# A minibinder at the strand edge of a histidine triad family protein

The target, a histidine triad family protein: MDQLFAPWRIEWVARDDDQDADADDPDDDDRCPFCALPERDDDRESKIVARSPHSFVLLNNYPYAPGHVMVIPHRHTGEFAALSDAELLDHARLKSKTLAALDAAFDPAGFNAGENLGGSAAGGSIDDHLHTHVVPRWNGDTNFMPVISDTKVLVQALDDSYDQIHEAFAGLDGALADGDDDAVRFELD

The starting minibinder, 85 residues long: SSREVANFLIDEISRKVRARGVPVNVEEDGGDRSLSFVMSAEDALEILEELIAETKDPLRRLALEAIYDTVLGFSGPIFVLIANN

Computed backbone of the complex, before any changes:
């Protein structure tokens, strides 16, 4: 059973940034983007559309589909068992909000969601930080242009995805929106 | 057949997209297939121009040209989904 293909690991990792780097200097703590991005002062630039007390929602830089996002706990761990009960519940609740927002924004046929757990290579900092992919699914029933009989094409601009997803989050119950450039916040307790 | 045209589009567009270092998603369930990827509209047009120039079969050319005309309305990064059903 194929839960999700591995292309999202390639799409957002920017590949081999570290290929020429013995540059893993112990004094430098900027190594995991999932730790660093939520601490920056510009959610739109970082592509963070939503935040909860213990998690955040990040747009994938190389999305598999419109609305491909990740729900990411703040804690740097590769294991769900290392999350506290509060962190687990928060992550699940933000995932629930994420599904609602993406449904409102895109009206997809459904979703695939999942994680890559237990990486064989041991890895780089990003493989050690849990992230749940949420990927809208399309069945070709949307308003396509027929090409030949049974062949359909959908084209969508990705530049509008942040605004579209942000607006959908802002319309949900419990949303705290403080402008278009800051992530929508949820208290979730 | 229309299924043969869809398979041609999926296979050849996938090959060109991958050759540019861009990942693709190809899904298959029974006889139904889909291809999706993200690329700039400009790069997608270049791939389609290459395929149109390489393709002699009139039906396959017409299908490529329809996709090309669709992508022409865009600039910058796009999501493309091609499906048969």
């Amino acid at each position: 059973m194929d839960q999700l293909f591995a292309p999202w690991r390639i799409e957002w990792v920017a590949r081999d940034d570290d290929q020429d780097a013995d540059a893993d200097d112990p004094d430098d703590d900027d190594r995991c983007p999932f730790c660093a991005l939520p601490e920056r002062d510009d959610d739109r630039e970082s592509k963070i559309v939503a935040r909860s007390p213990h998690s955040f929602v990040l747009l994938n830089n190389y999305p598999y589909a419109p609305g491909h996002v990740m729900v990411i706990p703040h804690r740097h761990t590769g294991e769900f068992a290392a999350l506290s009960d509060a962190e687990l519940l928060d992550h699940a609740r933000l995932k629930s909000k994420t599904l609602a927002a993406l449904d409102a924004a895109f009206d997809p046929a459904g979703f695939n969601a999942g994680e890559n757990l237990g990486g064989s290579a041991a890895g780089g900092s990003i493989d050690d930080h849990l992230h749940t992919h949420v990927v809208p699914r399309w069945n070709g029933d949307t308003n396509f242009m027929p090409v030949i009989s049974d062949t359909k094409v959908l084209v969508q601009a990705l530049d509008d995805s942040y605004d579209q997803i942000h607006e959908a989050f802002a319309g949900l119950d419990g949303a705290l929106a403080d402008g278009d450039d800051d992530a929508v916040r949820f208290e979730l307790d | 057949s229309s299924r043969e045209v869809a398979n041609f589009l999926i296979d050849e567009i996938s090959r060109k997209v991958r050759a540019r270092g861009v990942p693709v998603n190809v899904e298959e369930d029974g006889g139904d297939r889909s291809l999706s990827f993200v690329m700039s509209a400009e790069d997608a047009l270049e791939i389609l121009e290459e395929l149109i120039a390489e393709t002699k079969d009139p039906l396959r050319r017409l299908a490529l040209e329809a996709i090309y005309d669709t992508v022409l309305g865009f600039s910058g990064p796009i999501f493309v989904l091609i499906a048969n059903n």

The site centres on an extended stretch of the target, from K152 to L158. The binder's third strand pairs with it through backbone hydrogen bonds, as neighbouring strands do in a β-sheet. On one face, binder side chains meet the target's Y64–P66 loop and its aromatic W138 and F144. On the other, the binder's third helix covers target V147, I148, V153 and V155.

Every structure and binding outcome here comes from a computed prediction, not a measurement. Each trial modifies the working design, the best so far, and its substitutions are discarded unless stated otherwise.

## The paired strand and the helix beside it

Trial 1 makes V5L/T70Y/P77K. Binder V5 grazes target I148, T70 rests on target V155, and P77 lies against target L158 and D159. When these substitutions are introduced, predicted binding is essentially unchanged, and the starting design stays. Y70 spreads over target M145 and V153–V155, and K77 hydrogen-bonds to the backbone of target N61, while binder A66 leaves target V147. The added contacts bring no evident net benefit.

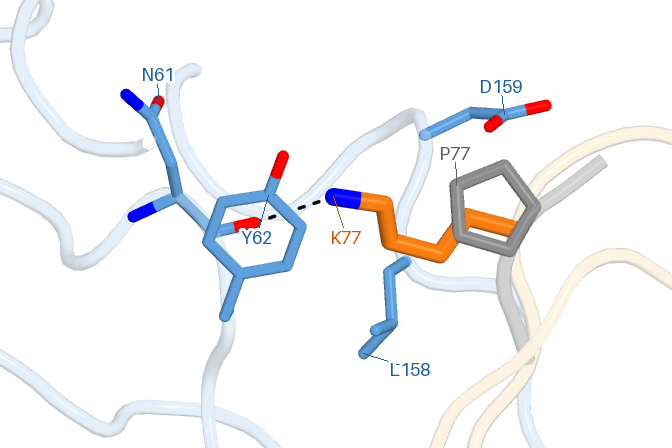
P77K beside target N61, Y62, L158 and D159, with the old side chain gray, the new one orange and target residues blue. These views use one predicted model apiece and draw its polar contacts as dashes; only those that persist from model to model count as bonds in the text.

Trial 2 makes F79I alone. F79, midway along the paired strand, contacts target Y64, A65 and P66. The binder with F79I is predicted to bind more avidly, and it becomes the working design. I79 keeps the backbone bond to target Q156 and packs against target P63, A65, P66, Q156 and L158, while binder V80 and I82 settle onto target V155 and V153. The smaller, β-branched side chain suits a strand and probably lets the chains seat together more closely.

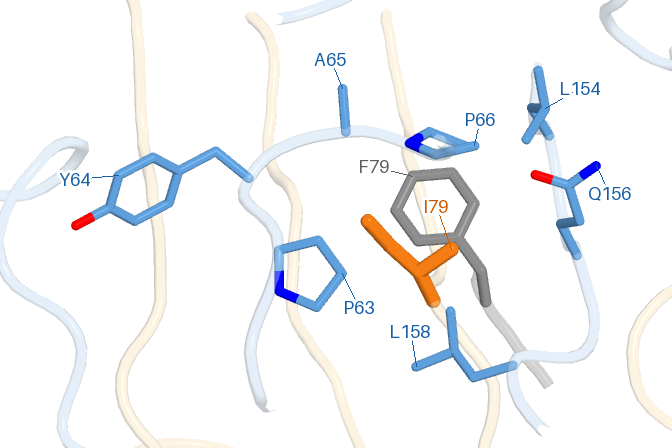
F79I among target P63–P66, L154, Q156 and L158.

Trial 3 makes A63F/I67N/L81M. In the binder's helix, A63 brushes target V147 and I148, and I67 covers V147; in the strand, L81 meets target F144. As long as this set is included, the binder is expected to fall far short of the working design. No reliable bound arrangement emerges. Crowding at position 63 and a polar amide facing hydrophobic surface at 67 are plausible causes, but neither is tested alone.

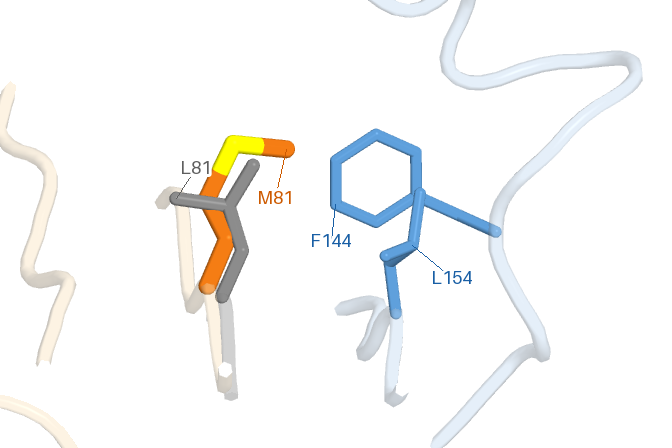
L81M near target F144 and L154, with the variant overlaid on the earlier design's pose.

Trial 4 makes V38N/P77L/L81F. V38, on the binder's second strand, touches target Y62, P63 and L158; P77 touches target D159, and L81 target F144. The prediction for this set on the target: probable impairment, and a large one. The binder cannot be placed with confidence, so its new contacts are unknown. Asparagine may suit the nonpolar surroundings of V38 poorly, though any of the three could contribute.

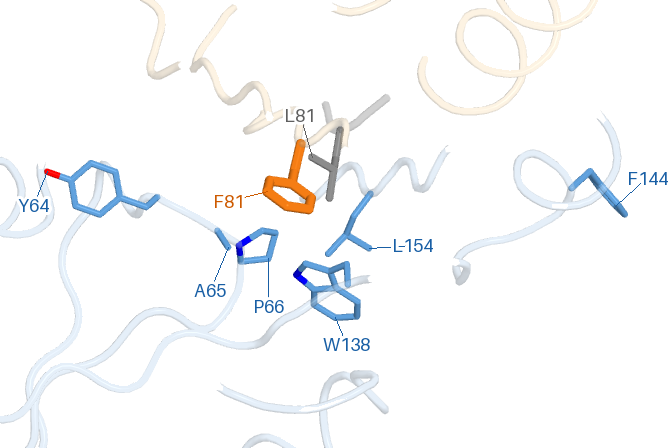
L81F with target Y64–P66, W138, F144 and L154.

Trial 5 makes F74Y/V80E/L81Y. Binder F74, in a loop, covers target V155–A157, V80 also meets V155, and L81 lies on target F144. Here is the computed call: binding is sharply down. Again the model settles on no trustworthy complex. Burying a glutamate's charge against target V155 would be costly, which makes V80E a reasonable suspect.

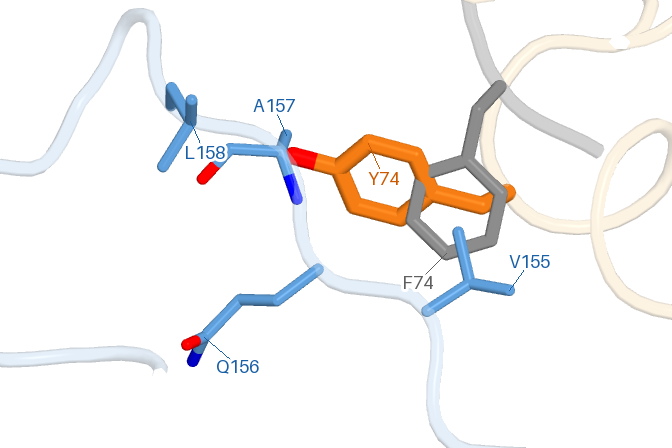
F74Y near target V155–L158, with the variant overlaid on the earlier design's pose.

## Around target W138 and F144

Trial 6 makes V24F/A66R/L81Y. Binder V24 has no lasting contact, A66 touches target V147, and L81 touches target F144. When these enter the working design, predicted binding improves, and all three are kept. Y81 reaches target A65, P66 and W138 as well as F144, R66 hydrogen-bonds to the backbone of target V147, and F24 meets target E11. The tyrosine ring plausibly fills this aromatic corner better than leucine, although the credit cannot be divided. Its acceptance here suggests that the loss in trial 5 involves F74Y or V80E.

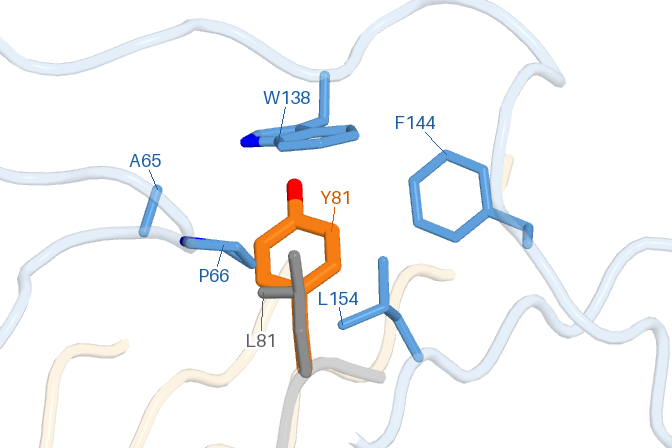
L81Y among target A65, P66, W138, F144 and L154, with the old binder overlaid on the new pose.

Trial 7 makes S36W/A83R/N85K. Binder S36 bonds to the backbone of target P63 and touches Y64, while A83 and N85 bond through their backbones to target K152. This variant is predicted to bind far less avidly than the working design. Yet R83 gains a salt bridge to target D141 and bonds to the W138–G140 backbone, and W36 adds a bond to target Y64. Binder S2 and A6 lose target D150 and T151, but the contacts do not readily explain so large a drop.

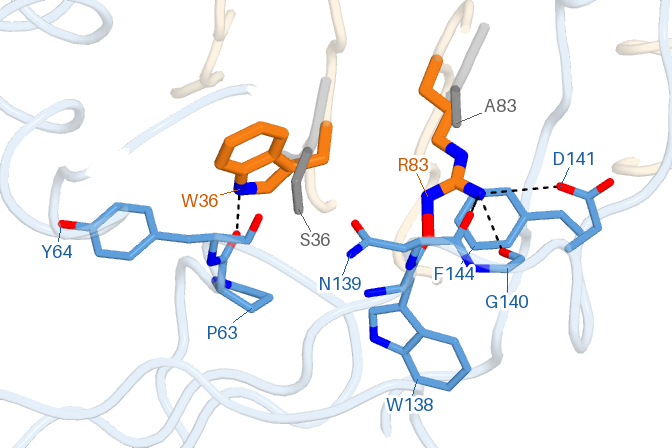
A83R and S36W with target P63, Y64, W138–D141 and F144.

## Between the target's P63 loop and Q156

Trial 8 makes F24P/L62S/I79F. Binder F24 lies on target E11, L62 skims target I148, and I79 fits against target P63, P66 and Q156. With this set included, the binder is expected to underperform the working design. P24 loses its contact, and S62 only brushes target S149. F79 reaches target W138, L154 and L158 but stops packing against P63 and Q156, and binder S36 loses its bond to P63. The result agrees with trial 2, which I79F reverses.

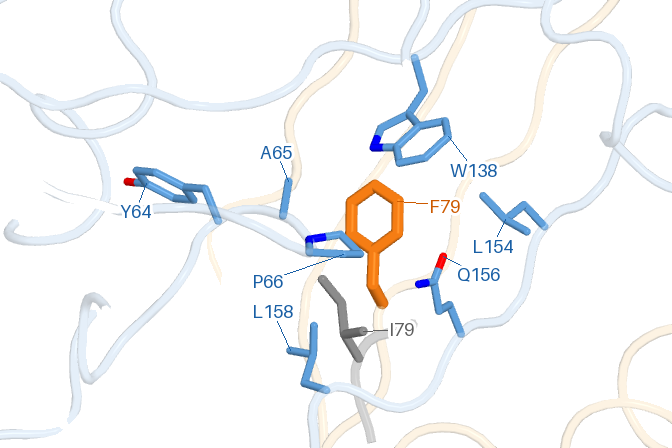
I79F with target Y64–P66, W138, L154, Q156 and L158.

Trial 9 makes V5I/R66A/I79F. Binder V5 is in glancing contact with target T151, R66 holds target V147, and I79 sits as before. The prediction for this combination: probable impairment. I5 remains marginal, A66 lets go of the target, and F79 again trades target P63 and Q156 for residues including W138. Both the shortened side chain at 66 and the ring at 79 may contribute.

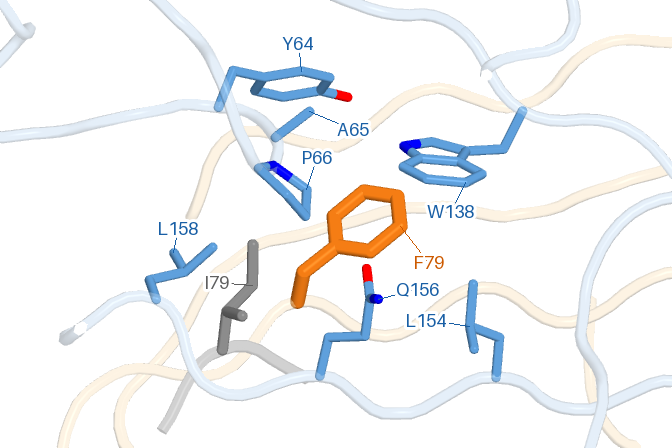
I79F beside target A65, P66, W138, Q156 and L158.

Trial 10 makes D29E/T70Y/I79F. Binder D29 just reaches target Q3, T70 touches target M145 and V155, and I79 retains its seat. The computed call is that binding is down. E29 approaches the like charge of target D2, while Y70 repeats its contacts from trial 1. Across trials 8 to 10, F79 accompanies loss of the bond from binder S36 to target P63, suggesting that the ring disturbs the fit against this loop.

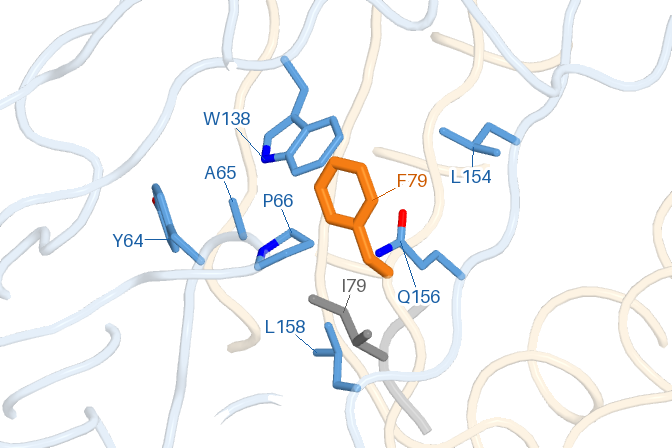
I79F amid target Y64–P66, W138, L154, Q156 and L158.

## Over target V155

Trial 11 makes F24A/F74M/I78V. Binder F24 contacts target E11, F74 spans target V155–A157, and I78 meets target V155 and Q156. When these substitutions are introduced, modelled binding improves, and the variant becomes the working design. M74 stays on target V155, V78 touches V155 and A157, and binder N25 gains bonds to the backbone of target Y62 and P63. Smaller side chains may allow a closer fit. The E11 contact and the hydrogen bond from binder R66 both vanish, so neither appears essential.

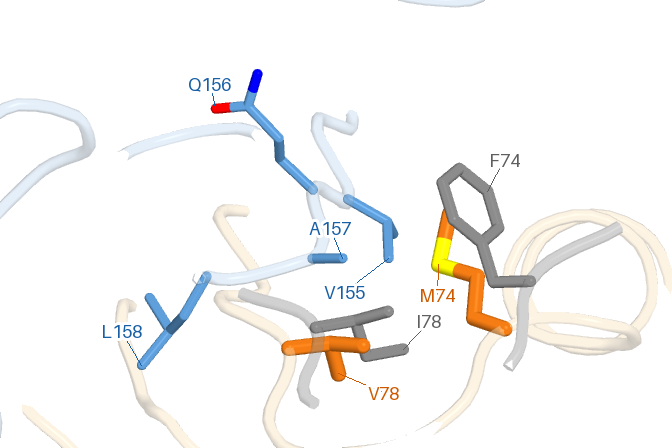
I78V and F74M against target V155–L158.

Trial 12 makes V38P/T70Y/I79F. Binder V38 rests on target P63, T70 on target V155, and I79 on target P63, P66 and Q156. The resulting binder is expected to bind much less avidly than the working design. It shifts on the target, bringing P38 to target I10, W12 and Y64 and Y70 to target P146, while binder N25 loses its loop bonds. Proline lacks a backbone NH and may distort the second strand, compounding the cost of F79.

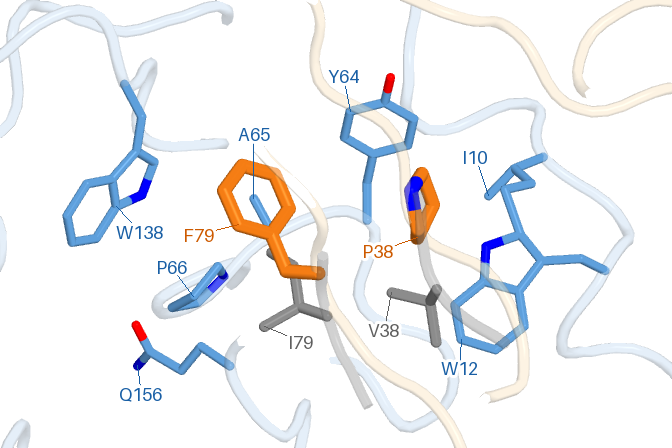
I79F and V38P with target I10, W12, Y64–P66, W138 and Q156.

## The outer strand and the sheet junction

Trial 13 makes E28T/D29L/A83S. E28 and D29, on the binder's first strand, have no persistent contacts, and A83 pairs with the backbone of target K152. As long as this set is included, the binder is predicted to outbind the working design, so it is carried forward. L29 meets target Q3, S83 keeps the pairing, and T28 stays clear of the target. Binder E27 forms a salt bridge with target R137, and R66 regains its bond to target V147. Removing two acidic side chains may ease the approach to the target's acidic N-terminal region, though no substitution is isolated.

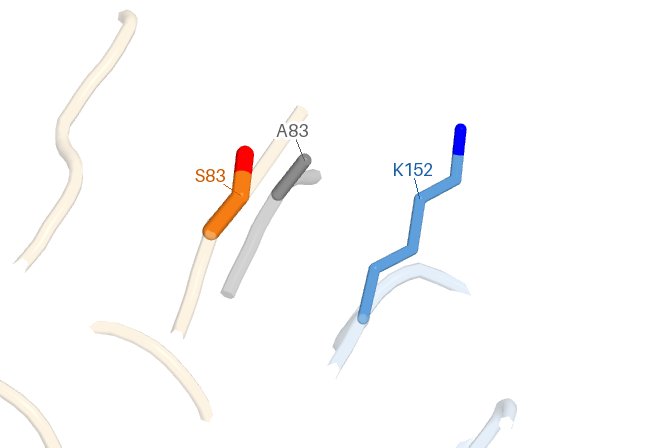
A83S beside target K152.

Trial 14 makes P23L/I79N/S83Q. Binder P23 touches target Y62, I79 contacts target P63, P66, Q156 and L158, and S83 pairs with target K152. The forecast on this target: probable severe impairment. L23 adds target R15 and Q83 bonds to the backbone of target W138, but the N79 side chain retains only P63. A polar amide in this largely hydrophobic seat is the likeliest cause.

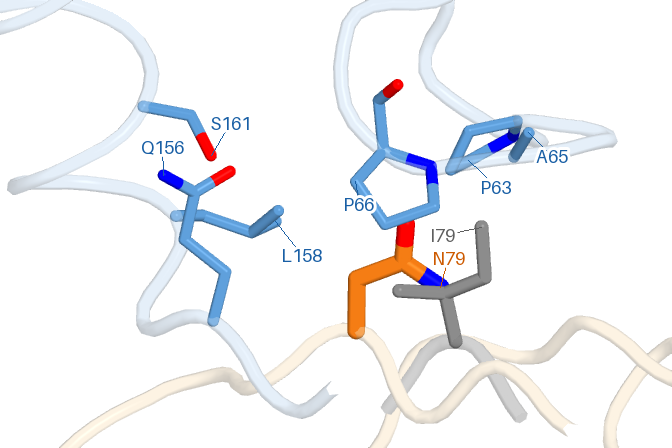
I79N among target P63, A65, P66, Q156, L158 and S161.

Trial 15 makes E27R/I79L/S83A. Binder E27 touches target Y64 and bridges to R137, with I79 and S83 placed as before. Here is the call: predicted binding is down. R27 forfeits the salt bridge, L79 no longer packs against target Q156 and L158, and A83 preserves the backbone pairing. Either the charge reversal or leucine's different branching could account for the loss.

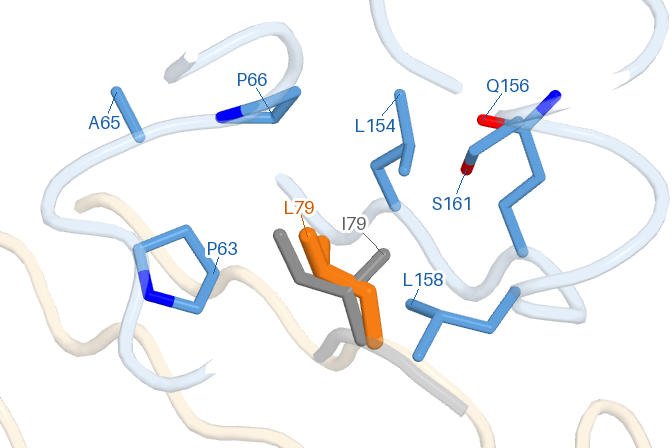
I79L among target P63, A65, P66, L154, Q156, L158 and S161.

Trial 16 makes L29E/V78Y/N85L. Binder L29 touches target Q3, V78 lies on target V155 and A157, and the N85 backbone bonds to target K152. When these are introduced, predicted binding is greatly weakened. There is no dependable structure to inspect. Tyrosine may be too large for position 78, and glutamate may revive the repulsion suggested in trial 10.

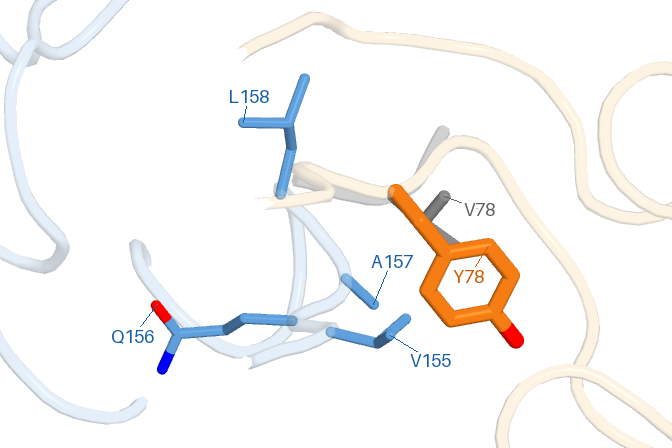
V78Y with target V155–L158.

## The assembled interface

The best design overall comes from trial 13. It carries V24A/E28T/D29L/A66R/F74M/I78V/F79I/L81Y/A83S and is predicted to bind far better than the starting design, with a confidently modelled interface.

Its sequence: SSREVANFLIDEISRKVRARGVPANVETLGGDRSLSFVMSAEDALEILEELIAETKDPLRRLALERIYDTVLGMSGPVIVYISNN

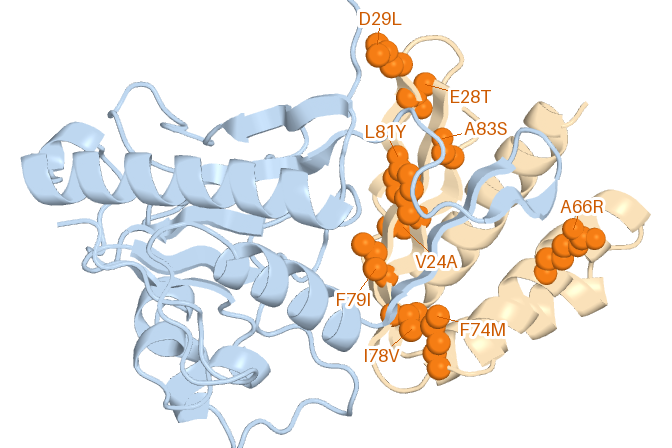
The final complex, with the target pale blue, the binder pale orange and side chains that differ from the start as orange spheres.

The predictions favor a binder whose strand residues 77, 79, 81 and 83 pair with the backbone of target L158, Q156, L154 and K152. The clearest side-chain preference, and the only one tested alone, is isoleucine over phenylalanine at 79; variants with leucine or asparagine there also fare worse. Evidence from combined substitutions supports tyrosine at 81 against target W138 and F144, a small residue at 83, and modest hydrophobic side chains at 74, 78 and 80 over target V155.

Around that core, the favored design keeps binder V38 and I67 on nonpolar surface, N25 and S36 bonded to the target's P63 loop, E27 opposite target R137, R66 along target V147, and positions 28 and 29 uncharged. The predictions argue against polar or charged groups in the hydrophobic seats, proline in the second strand, and bulky residues chosen merely because they add contacts.